Interviewer: An arginine juts from a strand of our target, a Streptomyces RelE/ParE family toxin of a type II toxin-antitoxin system, putting a charge right beside a hydrophobic patch.

The target sequence is: MTNGQDRTIAEITQEARARCLRLGAGVVEAVESLCAELEKNPTLGRPARSAVGGMKLYTTRIEGTGTRPALTVTYVYDAPPPEPGLIRVALVSPVHFAGGDTGF

The starting minibinder, 78 residues long, is: SRRARVAQRARLVAASVLIAVLMARRSGGEEDRRLREMTFEEIERVFLDELRREGIDEPEELRLARRQFREIHREVLG

Here is the predicted structure of the unmutated complex.
Amino acid sequence: MTNGQDRTIAEITQEARARCLRLGAGVVEAVESLCAELEKNPTLGRPARSAVGGMKLYTTRIEGTGTRPALTVTYVYDAPPPEPGLIRVALVSPVHFAGGDTGF
Amino acid sequence: SRRARVAQRARLVAASVLIAVLMARRSGGEEDRRLREMTFEEIERVFLDELRREGIDEPEELRLARRQFREIHREVLG
Repeated sequence: MTNGQDRTIAEITQEARARCLRLGAGVVEAVESLCAELEKNPTLGRPARSAVGGMKLYTTRIEGTGTRPALTVTYVYDAPPPEPGLIRVALVSPVHFAGGDTGF
Repeated sequence: SRRARVAQRARLVAASVLIAVLMARRSGGEEDRRLREMTFEEIERVFLDELRREGIDEPEELRLARRQFREIHREVLG
């Protein structure tokens, strides 16, 4: 533990949460589990090419199950010392059979 | 300080909301139509609602937050 900088808090926006509820059963729970992982490993996602307002943008994947599609999760990570690290899940999208995000 | 924490939180929330809109505008998917079609005023309302849920609702705090929102909006969508 160092200077409190290891305490990262991951949260889901209300818009992203509402979207999770619309995507179906188990989706909110899966994203909440990802948030717990992100608090331990904030950079586990694939980084995007650009930052936003000095904050890093990432995507990661939650594998599907028999009852829930695979999901792409976009999140923003900000850790300006001495403040705690903060993660916000911005968008959750289903992955279709070919891995594309082309709608139904 | 509290002012610094409000600014940090506002930047994070603004970025998350505006990135969602940007990604929706680029995707063209039907599931993202609502986000894709949001006006500036609707996006700002979502942003402010997120902050209120976090206890950021004093007038001076909201003015600081709106300044952060405008800056991030210009960067992401402007």

How does it meet that arginine?

Designer: The arginine, target R88, lies against L12 and S16 of the binder's first helix and forms a salt bridge with E54 of its third. All structures and binding outcomes here are computational estimates, and none has been measured.

Interviewer: Each mutant is compared with the parent, the best design so far. What does D49R do, at a third-helix position with no lasting target contact?

Designer: Computed binding goes up, and this becomes the parent. The arginine makes no lasting contact either, but neighbouring binder E50 trades its salt bridge with target R88 for a hydrogen bond to the backbone of target E15. The benefit may be indirect.

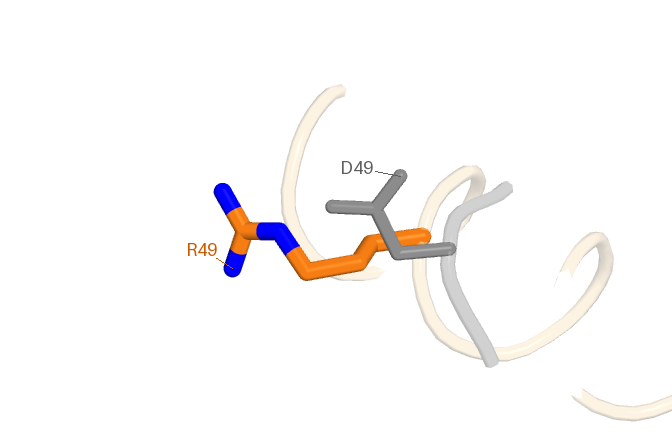
D49R, with the old side chain gray and the new one orange; target residues, blue in other close-ups, are too distant to be drawn. The close-ups each come from a single predicted structure, whose polar contacts are dashed; the text counts only contacts that most of the models share.

Interviewer: Binder S16 rests against target A90 in this parent. What about S16R?

Designer: Predicted affinity is far lower, so serine stays. No reliable pose emerges. A long, positive side chain may be hard to accommodate so near target R88.

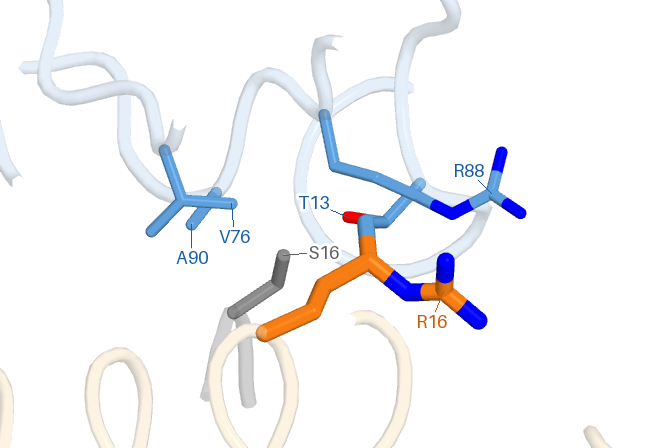
S16R, with target T13, V76, R88 and A90.

Interviewer: Further along the first helix, M23 touches target L91. How does M23L fare?

Designer: The modelled interface improves, and the mutation is kept. Leucine retains target L91 and adds T74, while the backbone of binder E31 gains a hydrogen bond to target R19. The compact, branched side chain probably fits this strand surface more snugly than flexible methionine.

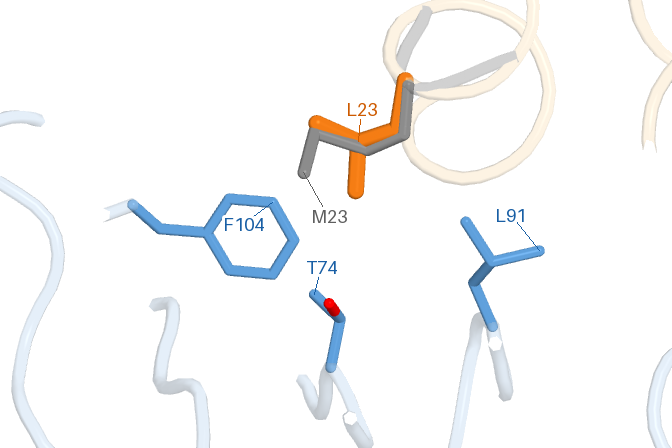
M23L, with target T74, L91 and F104.

Interviewer: First-helix R11 lies against target G53 and M55 and hydrogen-bonds to the G53 backbone. What happens with R11L?

Designer: Computed binding goes down sharply, and the mutant cannot be placed with confidence. Leucine's side chain cannot donate that hydrogen bond, which may be part of the reason.

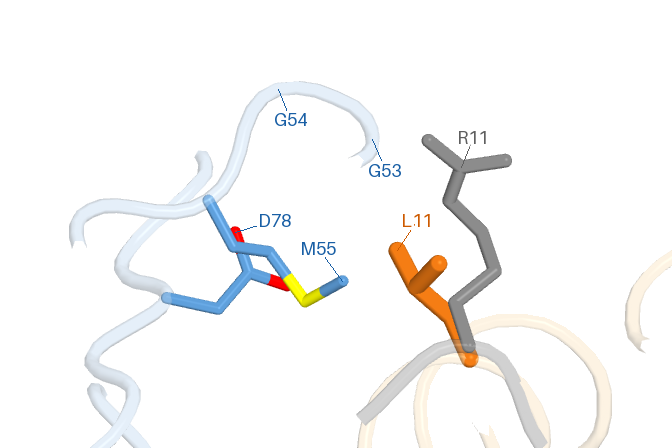
R11L laid onto the parent's pose, with target G53, G54, M55 and D78.

Interviewer: Binder S16 now touches both R88 and A90 of the target. And S16Y?

Designer: Predicted affinity is lower. Tyrosine reaches target T13 and V76 and keeps R88, but leaves A90. Despite some gains elsewhere, binder Q8, R11 and A15 lose their packing against target L86, M55 and V76, respectively. The ring seems to disturb how the helix sits.

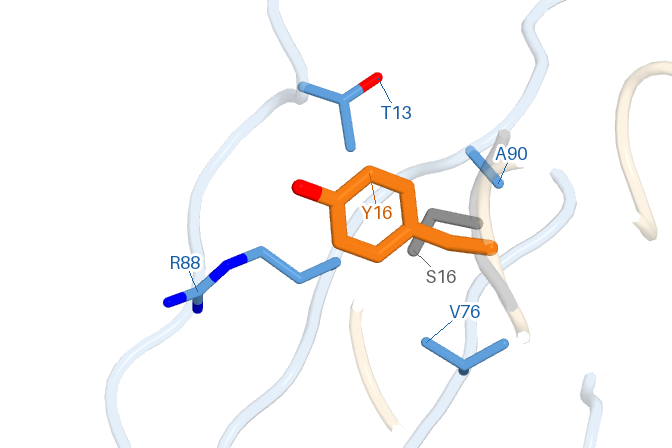
S16Y, with target T13, V76, R88 and A90.

Interviewer: What if that serine, beside target R88 and A90, undergoes S16I?

Designer: The modelled interface deteriorates badly. Isoleucine keeps both neighbours and adds target T13 and V76, yet the same first-helix contacts disappear. Crowding is plausible, although size alone cannot explain why it fares worse than tyrosine.

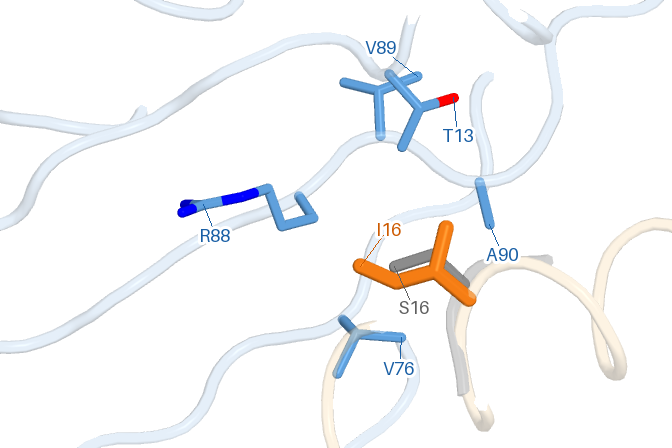
S16I, with target T13, V76, R88, V89 and A90.

Interviewer: Binder E54 pairs with target R88 but also sits near the like charge of target E11. How does E54Q turn out?

Designer: Predicted affinity is much lower. Glutamine only grazes those two residues. The salt bridge apparently outweighs any repulsion, and although binder E50 now pairs with R88, it gives up its bond to the target's E15 backbone.

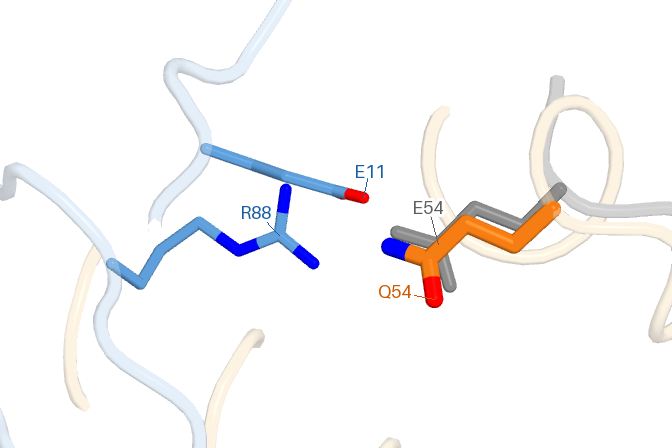
E54Q, with target E11 and R88.

Interviewer: On the fourth helix, E75 touches target V52 and hydrogen-bonds to the backbone of target G53. What comes of E75D?

Designer: Computed binding is about the same, and the parent stands. The shorter aspartate merely brushes G53, suggesting that the glutamate's hold on this loop contributes little. Binder Q8 also switches its hydrogen bond from target D78 to the P84 backbone.

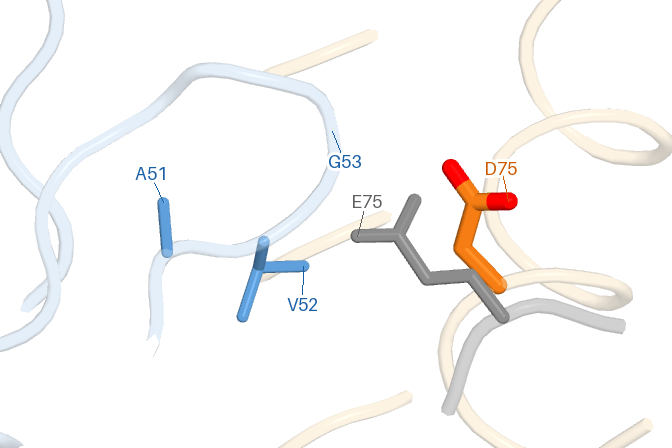
E75D, with target A51, V52 and G53.

Interviewer: And S16L, replacing the serine that lies against target R88 and A90?

Designer: Computed binding goes down steeply, with no dependable pose to inspect. Since arginine, tyrosine, isoleucine and leucine all do worse than serine, I infer that the helix needs a small residue here to lie close to the strands.

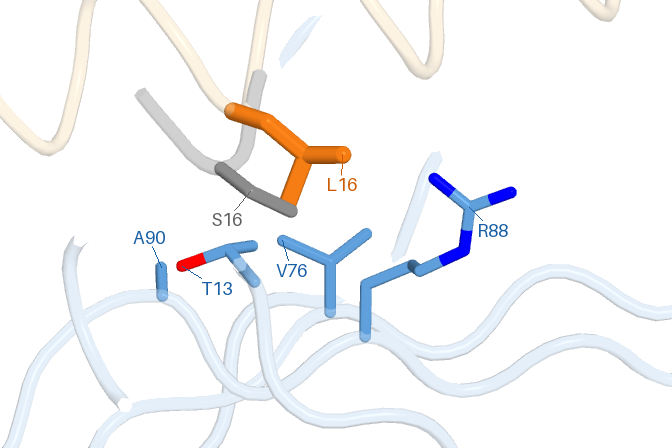
S16L, with target T13, V76, R88 and A90.

Interviewer: Third-helix R53 touches target Q14 and hydrogen-bonds to it. What does R53N change?

Designer: Predicted affinity holds roughly level, so the parent keeps arginine. Asparagine preserves both interactions, which suggests that a neutral polar side chain can serve Q14 as well as a long, charged one.

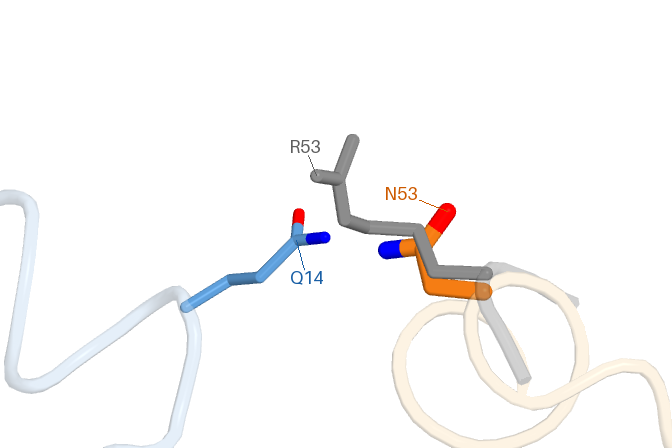
R53N, with target Q14.

Interviewer: Binder L12 nestles among target M55, V76, L86 and R88. How about L12M?

Designer: The modelled interface deteriorates. Methionine keeps those neighbours and extends to target Y77 and D78. That aspartate gains a salt bridge with binder R11 but loses its hydrogen bond with binder Q8. Leucine's shape may suit this hydrophobic patch better, despite its shorter reach.

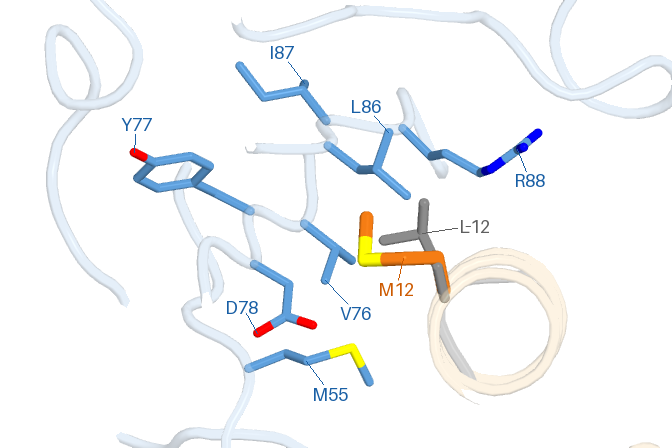
L12M, with target M55, V76, Y77, D78, L86, I87 and R88.

Interviewer: Binder R49 has no stable partner on the target. What follows from R49N?

Designer: Computed binding goes down. Asparagine has no partner either, but binder E50 returns to target R88 and lets go of the E15 backbone, as in the starting design. Binder R9 also gains a salt bridge with target E11. Merely removing the original negative charge at 49 seems insufficient.

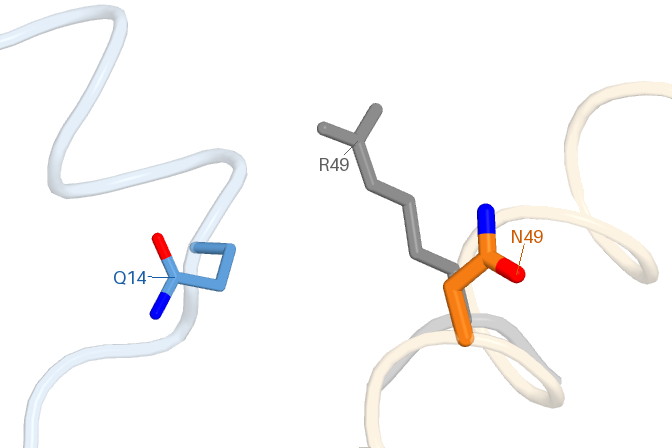
R49N, with target Q14.

Interviewer: Binder E50 itself lies against target T13 and Q14, hydrogen-bonding to the backbone of Q14 and E15. What is the result of E50S?

Designer: The modelled interface deteriorates severely. Serine makes a hydrogen bond to target R88 and retains none of the old contacts. A carboxylate is a good partner for backbone NH groups near the start of a helix, and serine is probably too short to reach them.

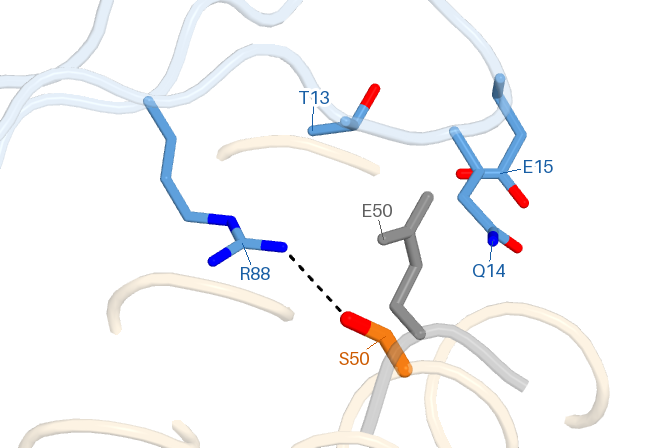
E50S, with target T13, Q14, E15 and R88.

Interviewer: Returning to the leucine among target M55, V76, L86 and R88, how does L12F do?

Designer: Predicted affinity is far lower. The ring adds target D78 and I87, but binder Q8, R11 and A15 lose the same packing as with S16Y and S16I. Extra bulk likely nudges the first helix out of place.

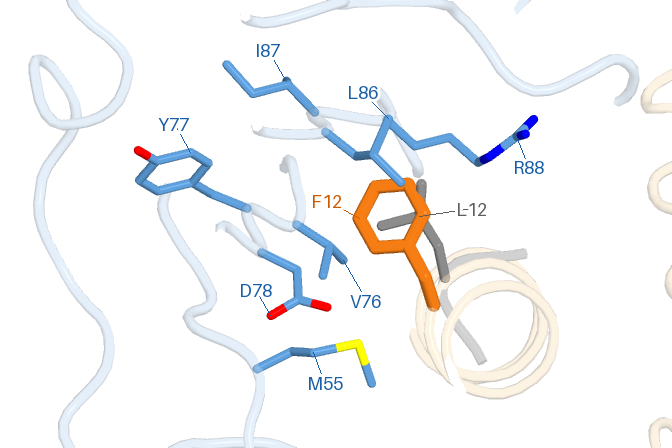
L12F, with target M55, V76, Y77, D78, L86, I87 and R88.

Interviewer: What about R49Y, where the arginine makes no persistent target contact?

Designer: Computed binding is essentially unchanged, and arginine stays. Tyrosine also finds no regular partner, and binder E50 keeps its bond to the target's E15 backbone. Positive charge thus looks unnecessary. Both larger residues at 49 accompany that bond, though the contacts don't explain why.

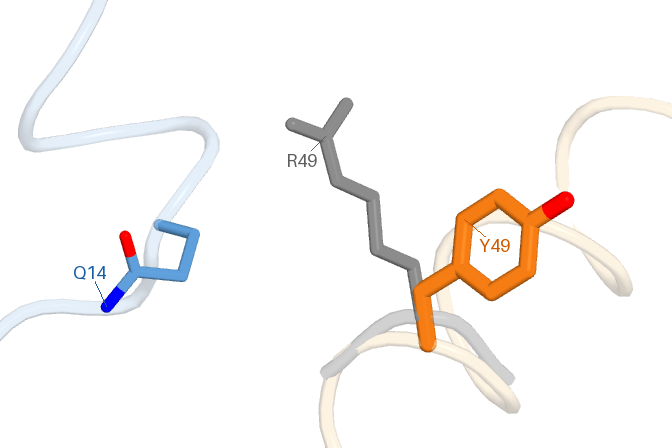
R49Y, with target Q14.

Interviewer: First-helix Q8 hydrogen-bonds to target D78 and rests on target P80 and L86. What does Q8R do?

Designer: Predicted affinity is higher, and the mutation is carried forward. Arginine keeps the packing, forms a salt bridge with D78 and hydrogen-bonds to the target backbone at D78 and P84. Binder A15 also gains contact with target V52. Arginine's charge and multiple donors probably let it engage the acid and the adjoining loop together.

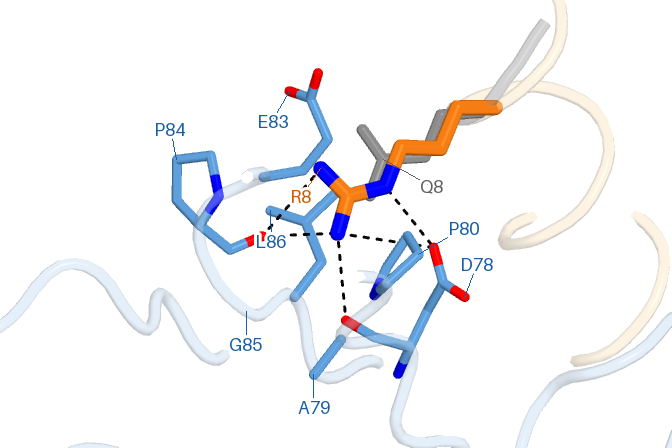
Q8R, with target D78, A79, P80, E83, P84, G85 and L86.

Interviewer: Which design is best overall?

Designer: The one combining Q8R, M23L and D49R. Its predicted affinity is far higher than the starting design's, and its interface is modelled with confidence.

Its sequence is: SRRARVARRARLVAASVLIAVLLARRSGGEEDRRLREMTFEEIERVFLRELRREGIDEPEELRLARRQFREIHREVLG

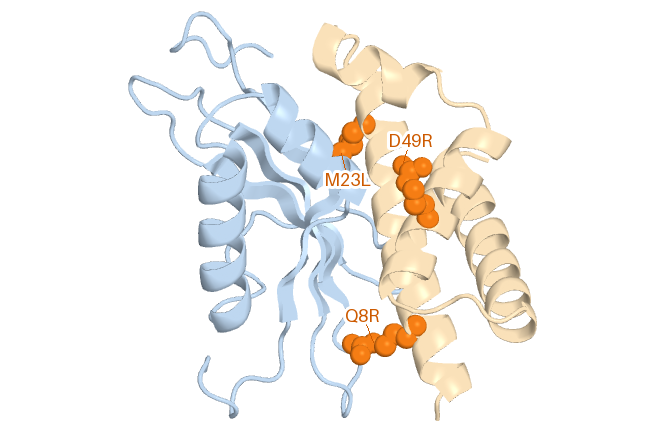
The whole final complex, with the target pale blue, the binder pale orange and the side chains that differ from the start as orange spheres.

Interviewer: So what does this target want from a binder?

Designer: The predictions favor a helix lying close against the target's strands. Along it, they favor arginine at 8 for target D78 and its loop, arginine at 11 beside target M55, leucine at 12 in the hydrophobic patch, a small serine at 16 against target R88 and A90, and leucine at 23 on target T74 and L91.

On the third helix they favor two glutamates, E50 for the target backbone at Q14 and E15, and E54 for target R88. There is more freedom at binder positions 49, 53 and 75, where tyrosine, asparagine and aspartate, respectively, leave computed binding about level.

The predictions argue against enlarging position 16, putting methionine or phenylalanine at 12 or leucine at 11, neutralizing either key glutamate, and placing aspartate or asparagine at 49. A side chain that touches more of the target can still lower predicted affinity, seemingly because its neighbours lose their hold.